The starting design is a 121-residue nanobody (VHH) against the molybdopterin synthase sulfur carrier subunit from Pseudomonadota. All structures and binding outcomes here are computational predictions, and none comes from an assay.

Target sequence: MVKILFFGDLVDTLGMASDEIELQPDVTDVERLLFVLSRRGEMWKKMLLGNPKLSVTVNKQFAEKSSAVKDGDEIALVGFAVA

Starting design: QVQLVETGGGLVQPGGSLRLSCTASGFTFSKYDMHWVRQAPGKGLEWLSGIIVALGLEFYADSVKGRFTISRDNAKNTLYLQMNSLQPDDTAVYFCAKGEMTGRRYLLKYWGQGTQVTVSS

Numbering runs sequentially along each chain, not by an antibody scheme. Target residues are always marked as such, and all others are the binder's.

In CDR2, I52, A54 and L55 gather around target F7, while L57 and F59 lie against target F62. Target F80 is surrounded by H35 of CDR1, framework W47, I52 and Y106 of CDR3. Y106 also meets target G8 and V11. Elsewhere in CDR3, M101 rests on target V11 and R105 forms a salt bridge with target D12.

## Design 1: L55->F and F59->W

The binder is changed by two CDR2 swaps, L55->F and F59->W. What follows is a large drop in predicted binding. In the start, L55 contacts target F7 and A76, and F59 covers target S55, F62 and V78. The variant cannot be placed reliably, so crowding by the larger rings is only a guess. The starting design remains the current lead.

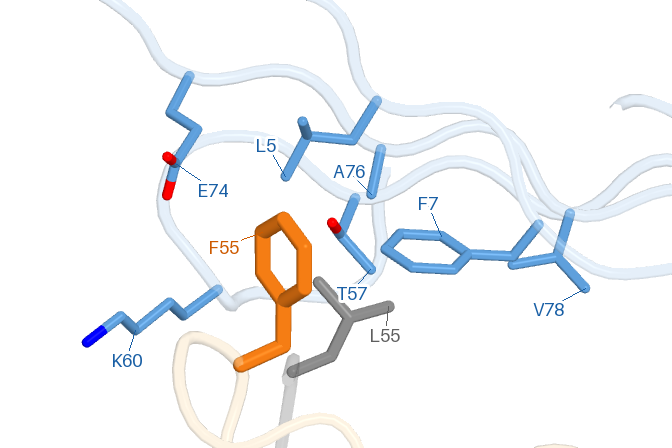
L55->F near target F7, A76 and V78, with the old side chain in gray, the new one in orange and target residues in blue. Dashes in these pictures mark polar contacts in a single prediction; the text follows the consensus of the predictions, so the two can differ.

## Design 2: R104->G and L108->I

The variant assessed here carries R104->G and L108->I in CDR3, and its predicted binding is stronger than the current lead's. Position 104 only grazes target V11, before and after. L108 has no steady contact, whereas I108 settles against target F80. The branched side chain plausibly improves the hydrophobic enclosure of that ring, though neither swap is isolated. Both carry forward.

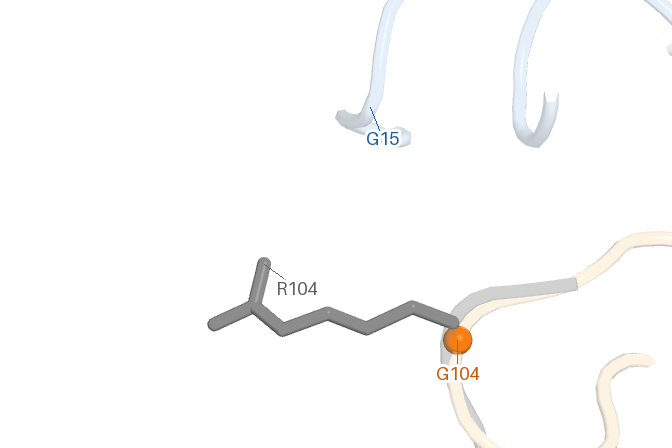
R104->G beside target G15.

## Design 3: G99->I and Y106->R

Here G99->I and Y106->R, both in CDR3, sharply lower predicted binding. Position 99 has no lasting contact either way. R106 gives up the tyrosine's hold on target G8, V11 and F80 and merely brushes target D12. R105 loses its packing and salt bridge with target D12, gaining a hydrogen bond to the backbone of target G15. A charged chain probably substitutes poorly for a ring on this nonpolar patch. Neither swap is kept.

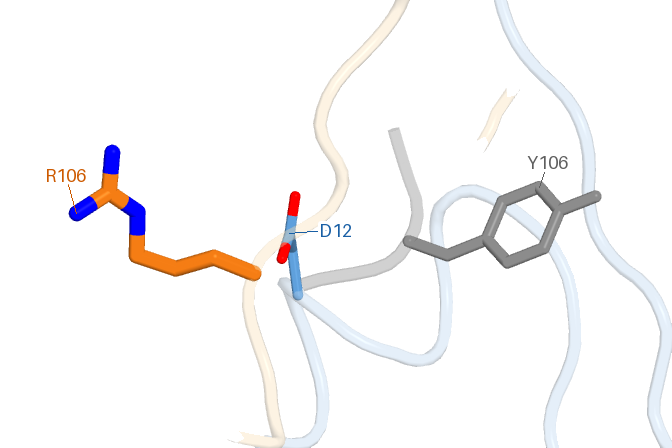
Y106->R near target D12, with the old binder laid onto the new pose.

## Design 4: A54->R

The A54->R variant shows better predicted binding. In CDR2, alanine reaches only target F7. Arginine lies along target L5 and F7 and forms a salt bridge with target E74. Its long nonpolar stem and charged tip seem to suit this mixed surface well enough to outweigh the nearby positive charges of target K3 and K60. This becomes the current lead.

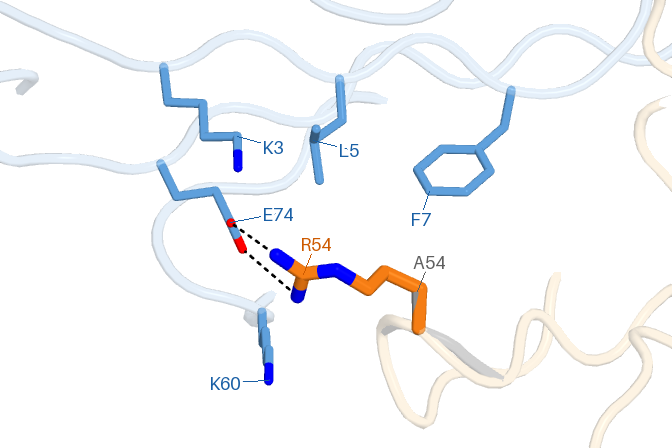
A54->R among target K3, L5, F7, K60 and E74.

## Design 5: I52->F and Y106->H

The binder takes I52->F in CDR2 and Y106->H in CDR3, and predicted binding is greatly impaired. F52 keeps the partners I52 has in the current lead, target F7, V78 and F80, but H106 holds none of the tyrosine's. H35 also leaves target F80, M101 leaves target V11, and the R105 salt bridge breaks. The smaller, more polar ring at 106 is a likely cause, though F52 may contribute. Both are dropped.

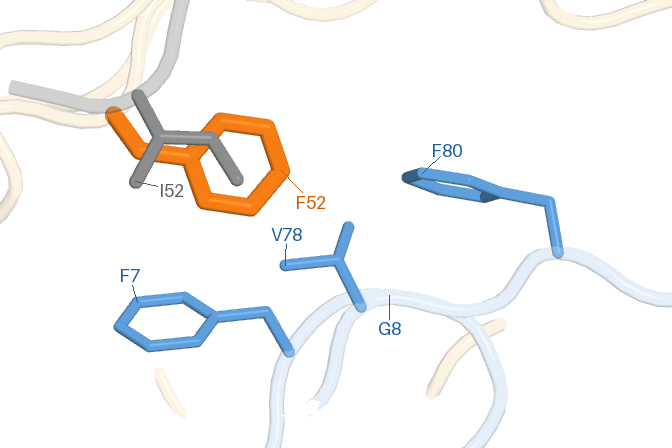
I52->F beside target F7, G8, V78 and F80.

## Design 6: R54->K

With R54->K alone, modelled binding is weaker than the current lead's. Lysine still lies against target L5 and F7 and near target K3, but the salt bridge to target E74 is gone. Positive charge alone appears insufficient: arginine's longer reach and broad guanidinium group probably make the pairing possible. R54 stays.

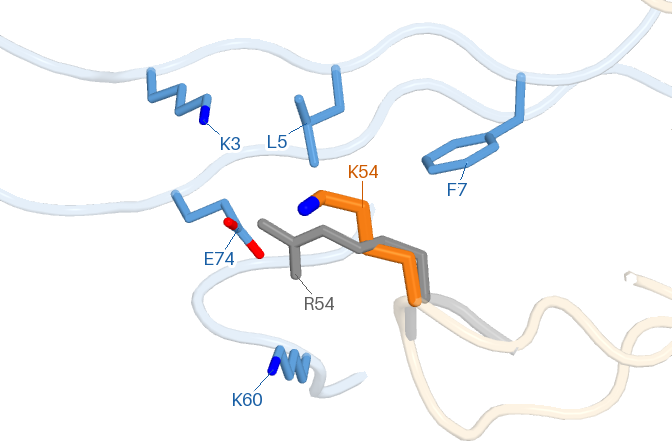
R54->K with target K3, L5, F7, K60 and E74.

## Design 7: G103->V and G104->R

Here the CDR3 swaps G103->V and G104->R raise predicted binding. G103 has no steady contact, while V103 skims target V11, G15, M16 and A17. R104, the starting residue restored, adds glancing contacts with target D12 and G15. The firmer gain is at M101, which now also rests on target F7 and A17. Replacing two flexible glycines may steady the loop in a better-fitting shape. Both swaps enter the current lead.

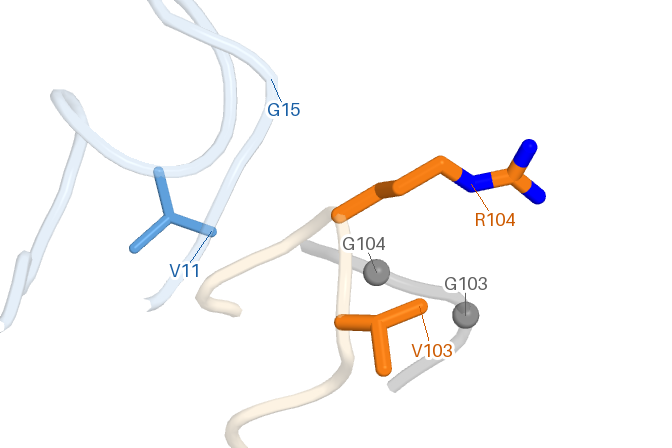
G103->V and G104->R near target V11 and G15.

## Design 8: R54->K and R104->G

The variant with R54->K and R104->G shows poorer predicted binding. K54 again keeps target L5 and F7 but misses the salt bridge, and G104 loses a faint contact with target G15. Since lysine is already unfavorable alone, the glycine's share is unclear. The current lead stands.

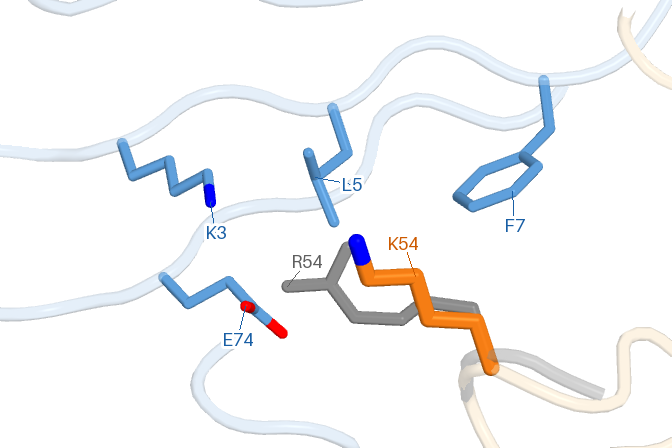
R54->K beside target K3, L5, F7 and E74.

## Design 9: D33->V and L57->F

The binder is changed by D33->V in CDR1 and L57->F in CDR2. A large loss of computed binding follows. In the current lead, D33 has no stable target contact and L57 sits against target T57 and F62. The variant has no dependable placement, so contacts cannot explain the loss. Neither swap is retained.

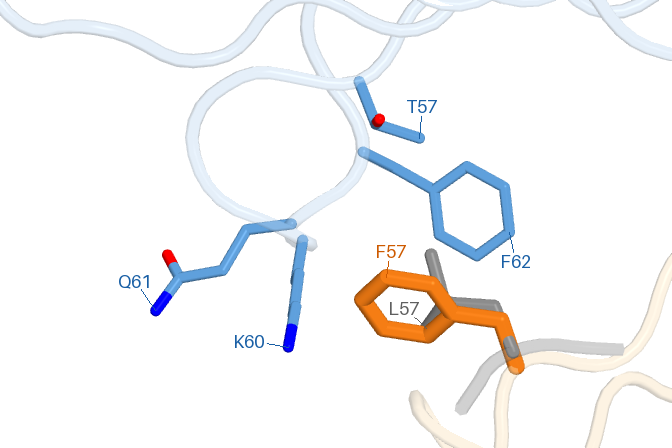
L57->F near target T57, K60, Q61 and F62, with the variant laid onto the earlier design's pose.

## Design 10: Y106->R

Y106->R is assessed by itself, and predicted binding is far weaker than the current lead's. There, Y106 covers target G8, V11 and F80 and makes a backbone hydrogen bond to target D12. Arginine trades all this for a salt bridge with target D12. M101 also loses target F7 and A17, and I108 loses target F80. The new charge pair apparently cannot repay the lost packing, and Y106 stays.

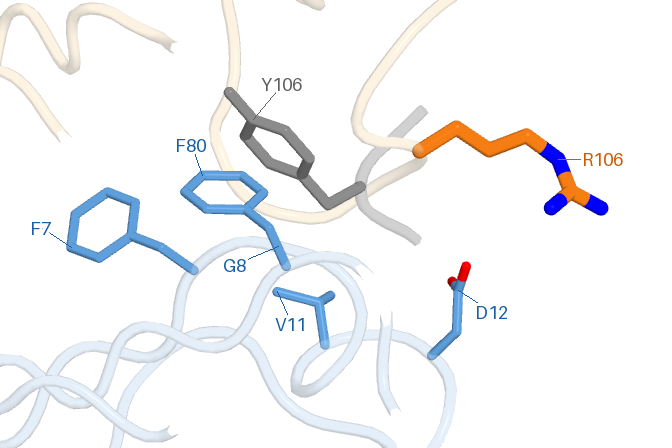
Y106->R among target F7, G8, V11, D12 and F80.

## Design 11: R54->A and V103->G

Here two reversions, R54->A and V103->G, greatly lower predicted binding. A54 retains target F7 but loses target L5 and E74. G103 has no steady contact, and M101 slips off target F7. This mirrors the gains in designs 4 and 7 without showing how the cost divides. R54 and V103 remain.

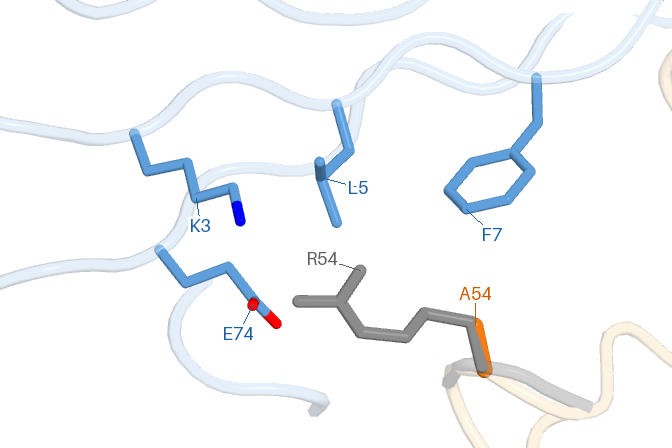
R54->A with target K3, L5, F7 and E74.

## Design 12: I52->W

The I52->W variant shows much poorer predicted binding. I52 nestles among target F7, V78 and F80, and with tryptophan no trustworthy bound arrangement emerges. The indole is probably too bulky for this central spot. I52 stays.

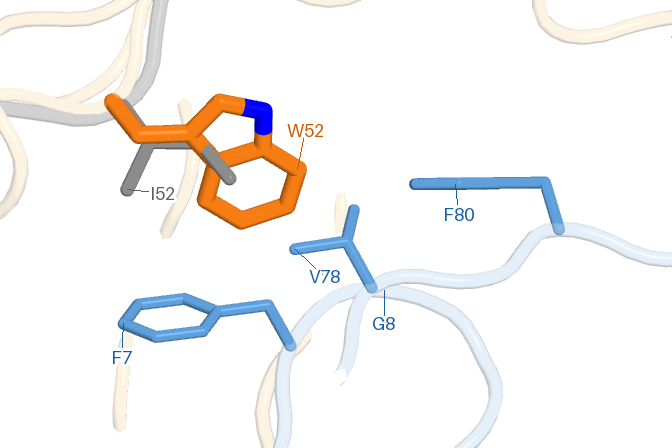
I52->W beside target F7, G8, V78 and F80.

## Design 13: F59->W and Y106->S

The binder receives F59->W and Y106->S, and a steep fall in predicted binding follows. W59 keeps the phenylalanine's partners, adds target T57 and F80, and hydrogen-bonds to target S55. S106, however, has no steady contact, and the binder shifts. T102 gains target D9, while L57 loses target T57 and M101 loses target F7 and V11. Extra contacts at one position need not improve the whole interface. Both swaps are dropped.

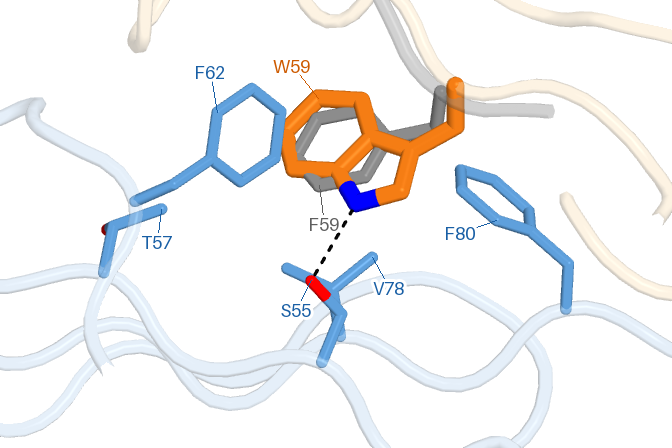
F59->W against target S55, T57, F62, V78 and F80.

## Design 14: Y106->V

For the Y106->V variant, computed binding is weaker than the current lead's. Valine keeps none of the tyrosine's contacts, and M101 comes away from target F7, V11 and A17. Being hydrophobic seems insufficient here without the ring's reach, which may also support the neighboring loop. The current lead is unchanged.

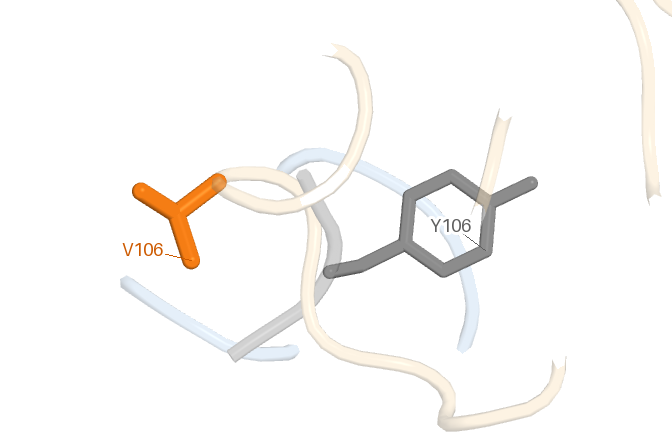
Y106->V, with the old binder laid onto the new pose and no target residue near enough to draw.

## Design 15: R54->N and Y106->K

Here R54->N and Y106->K lower predicted binding by a wide margin. N54 keeps target F7 and makes a backbone hydrogen bond to target K60, but loses target L5 and the salt bridge. K106 finds no stable partner, M101 loses target F7 and A17, and I108 leaves target F80. Both swaps plausibly hurt, and neither is kept.

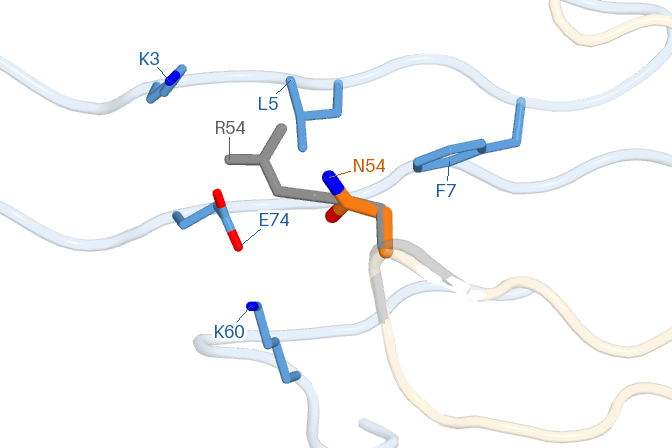
R54->N among target K3, L5, F7, K60 and E74.

## Design 16: H35->D and Y106->L

The variant with H35->D in CDR1 and Y106->L shows far poorer predicted binding. D35 only grazes target F80, where histidine sits firmly, and L106 makes no lasting contact. F59 picks up target F80, but I108 loses it, and M101 loses target V11 and A17. A short acid probably suits that ring poorly, though the missing tyrosine could account for the result. Both are discarded.

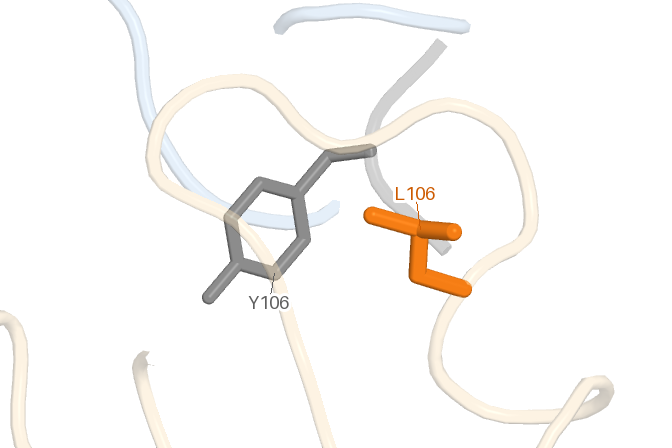
Y106->L, with the old binder laid onto the new pose and no target residue within drawing range.

## Design 17: R54->A and Y106->R

The binder is changed by R54->A and Y106->R, and predicted binding is severely impaired. A54 touches only target F7, and R106 just brushes target D12. L107 gains target F80, but M101 loses target V11 and A17, and R105 leaves target D12. Both CDR2 and CDR3 appear to lose their grip, and the current lead stands.

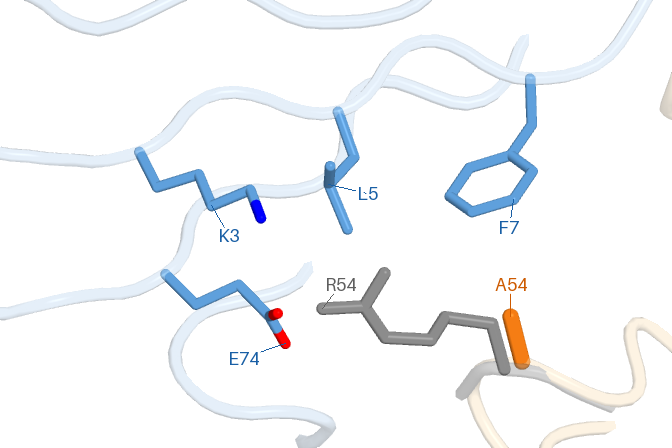
R54->A near target K3, L5, F7 and E74.

## What the predictions favor

The best design overall is design 7, predicted to bind far better than the start. It carries A54->R, G103->V and L108->I, with position 104 back at arginine.

Final design: QVQLVETGGGLVQPGGSLRLSCTASGFTFSKYDMHWVRQAPGKGLEWLSGIIVRLGLEFYADSVKGRFTISRDNAKNTLYLQMNSLQPDDTAVYFCAKGEMTVRRYLIKYWGQGTQVTVSS

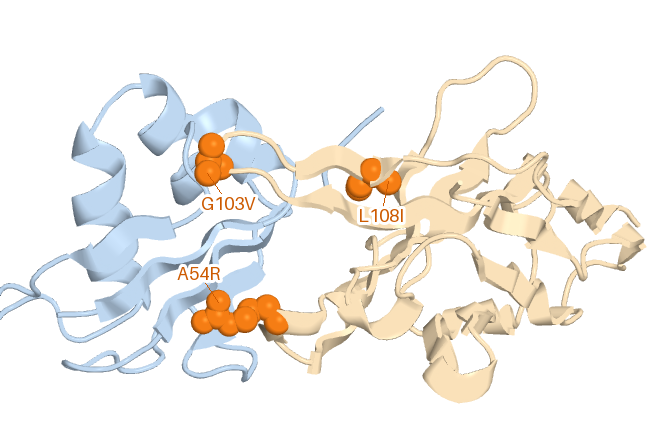
The whole final complex, with the target in pale blue, the binder in pale orange and side chains that differ from the start as orange spheres.

The predictions favor close hydrophobic cover of target F7, V11, F62 and F80. In CDR3, that means tyrosine at 106, supported by M101 and I108, with V103 and R104 preferred over a pair of glycines. H35 and W47 complete the surround of target F80, and R105 rests on target D12. In CDR2, the favored set is aliphatic I52, L55 and L57, aromatic F59, and arginine at 54, which spans target L5 and F7 to pair with target E74.

The predictions argue most consistently against replacing Y106: every design that does so fares worse, even with a new salt bridge. They also disfavor lysine at 54 and tryptophan at 52. Short side chains at 54, an acid at 35 and bulkier aromatics at 55, 57 or 59 look unpromising too, though that evidence comes mostly from paired swaps.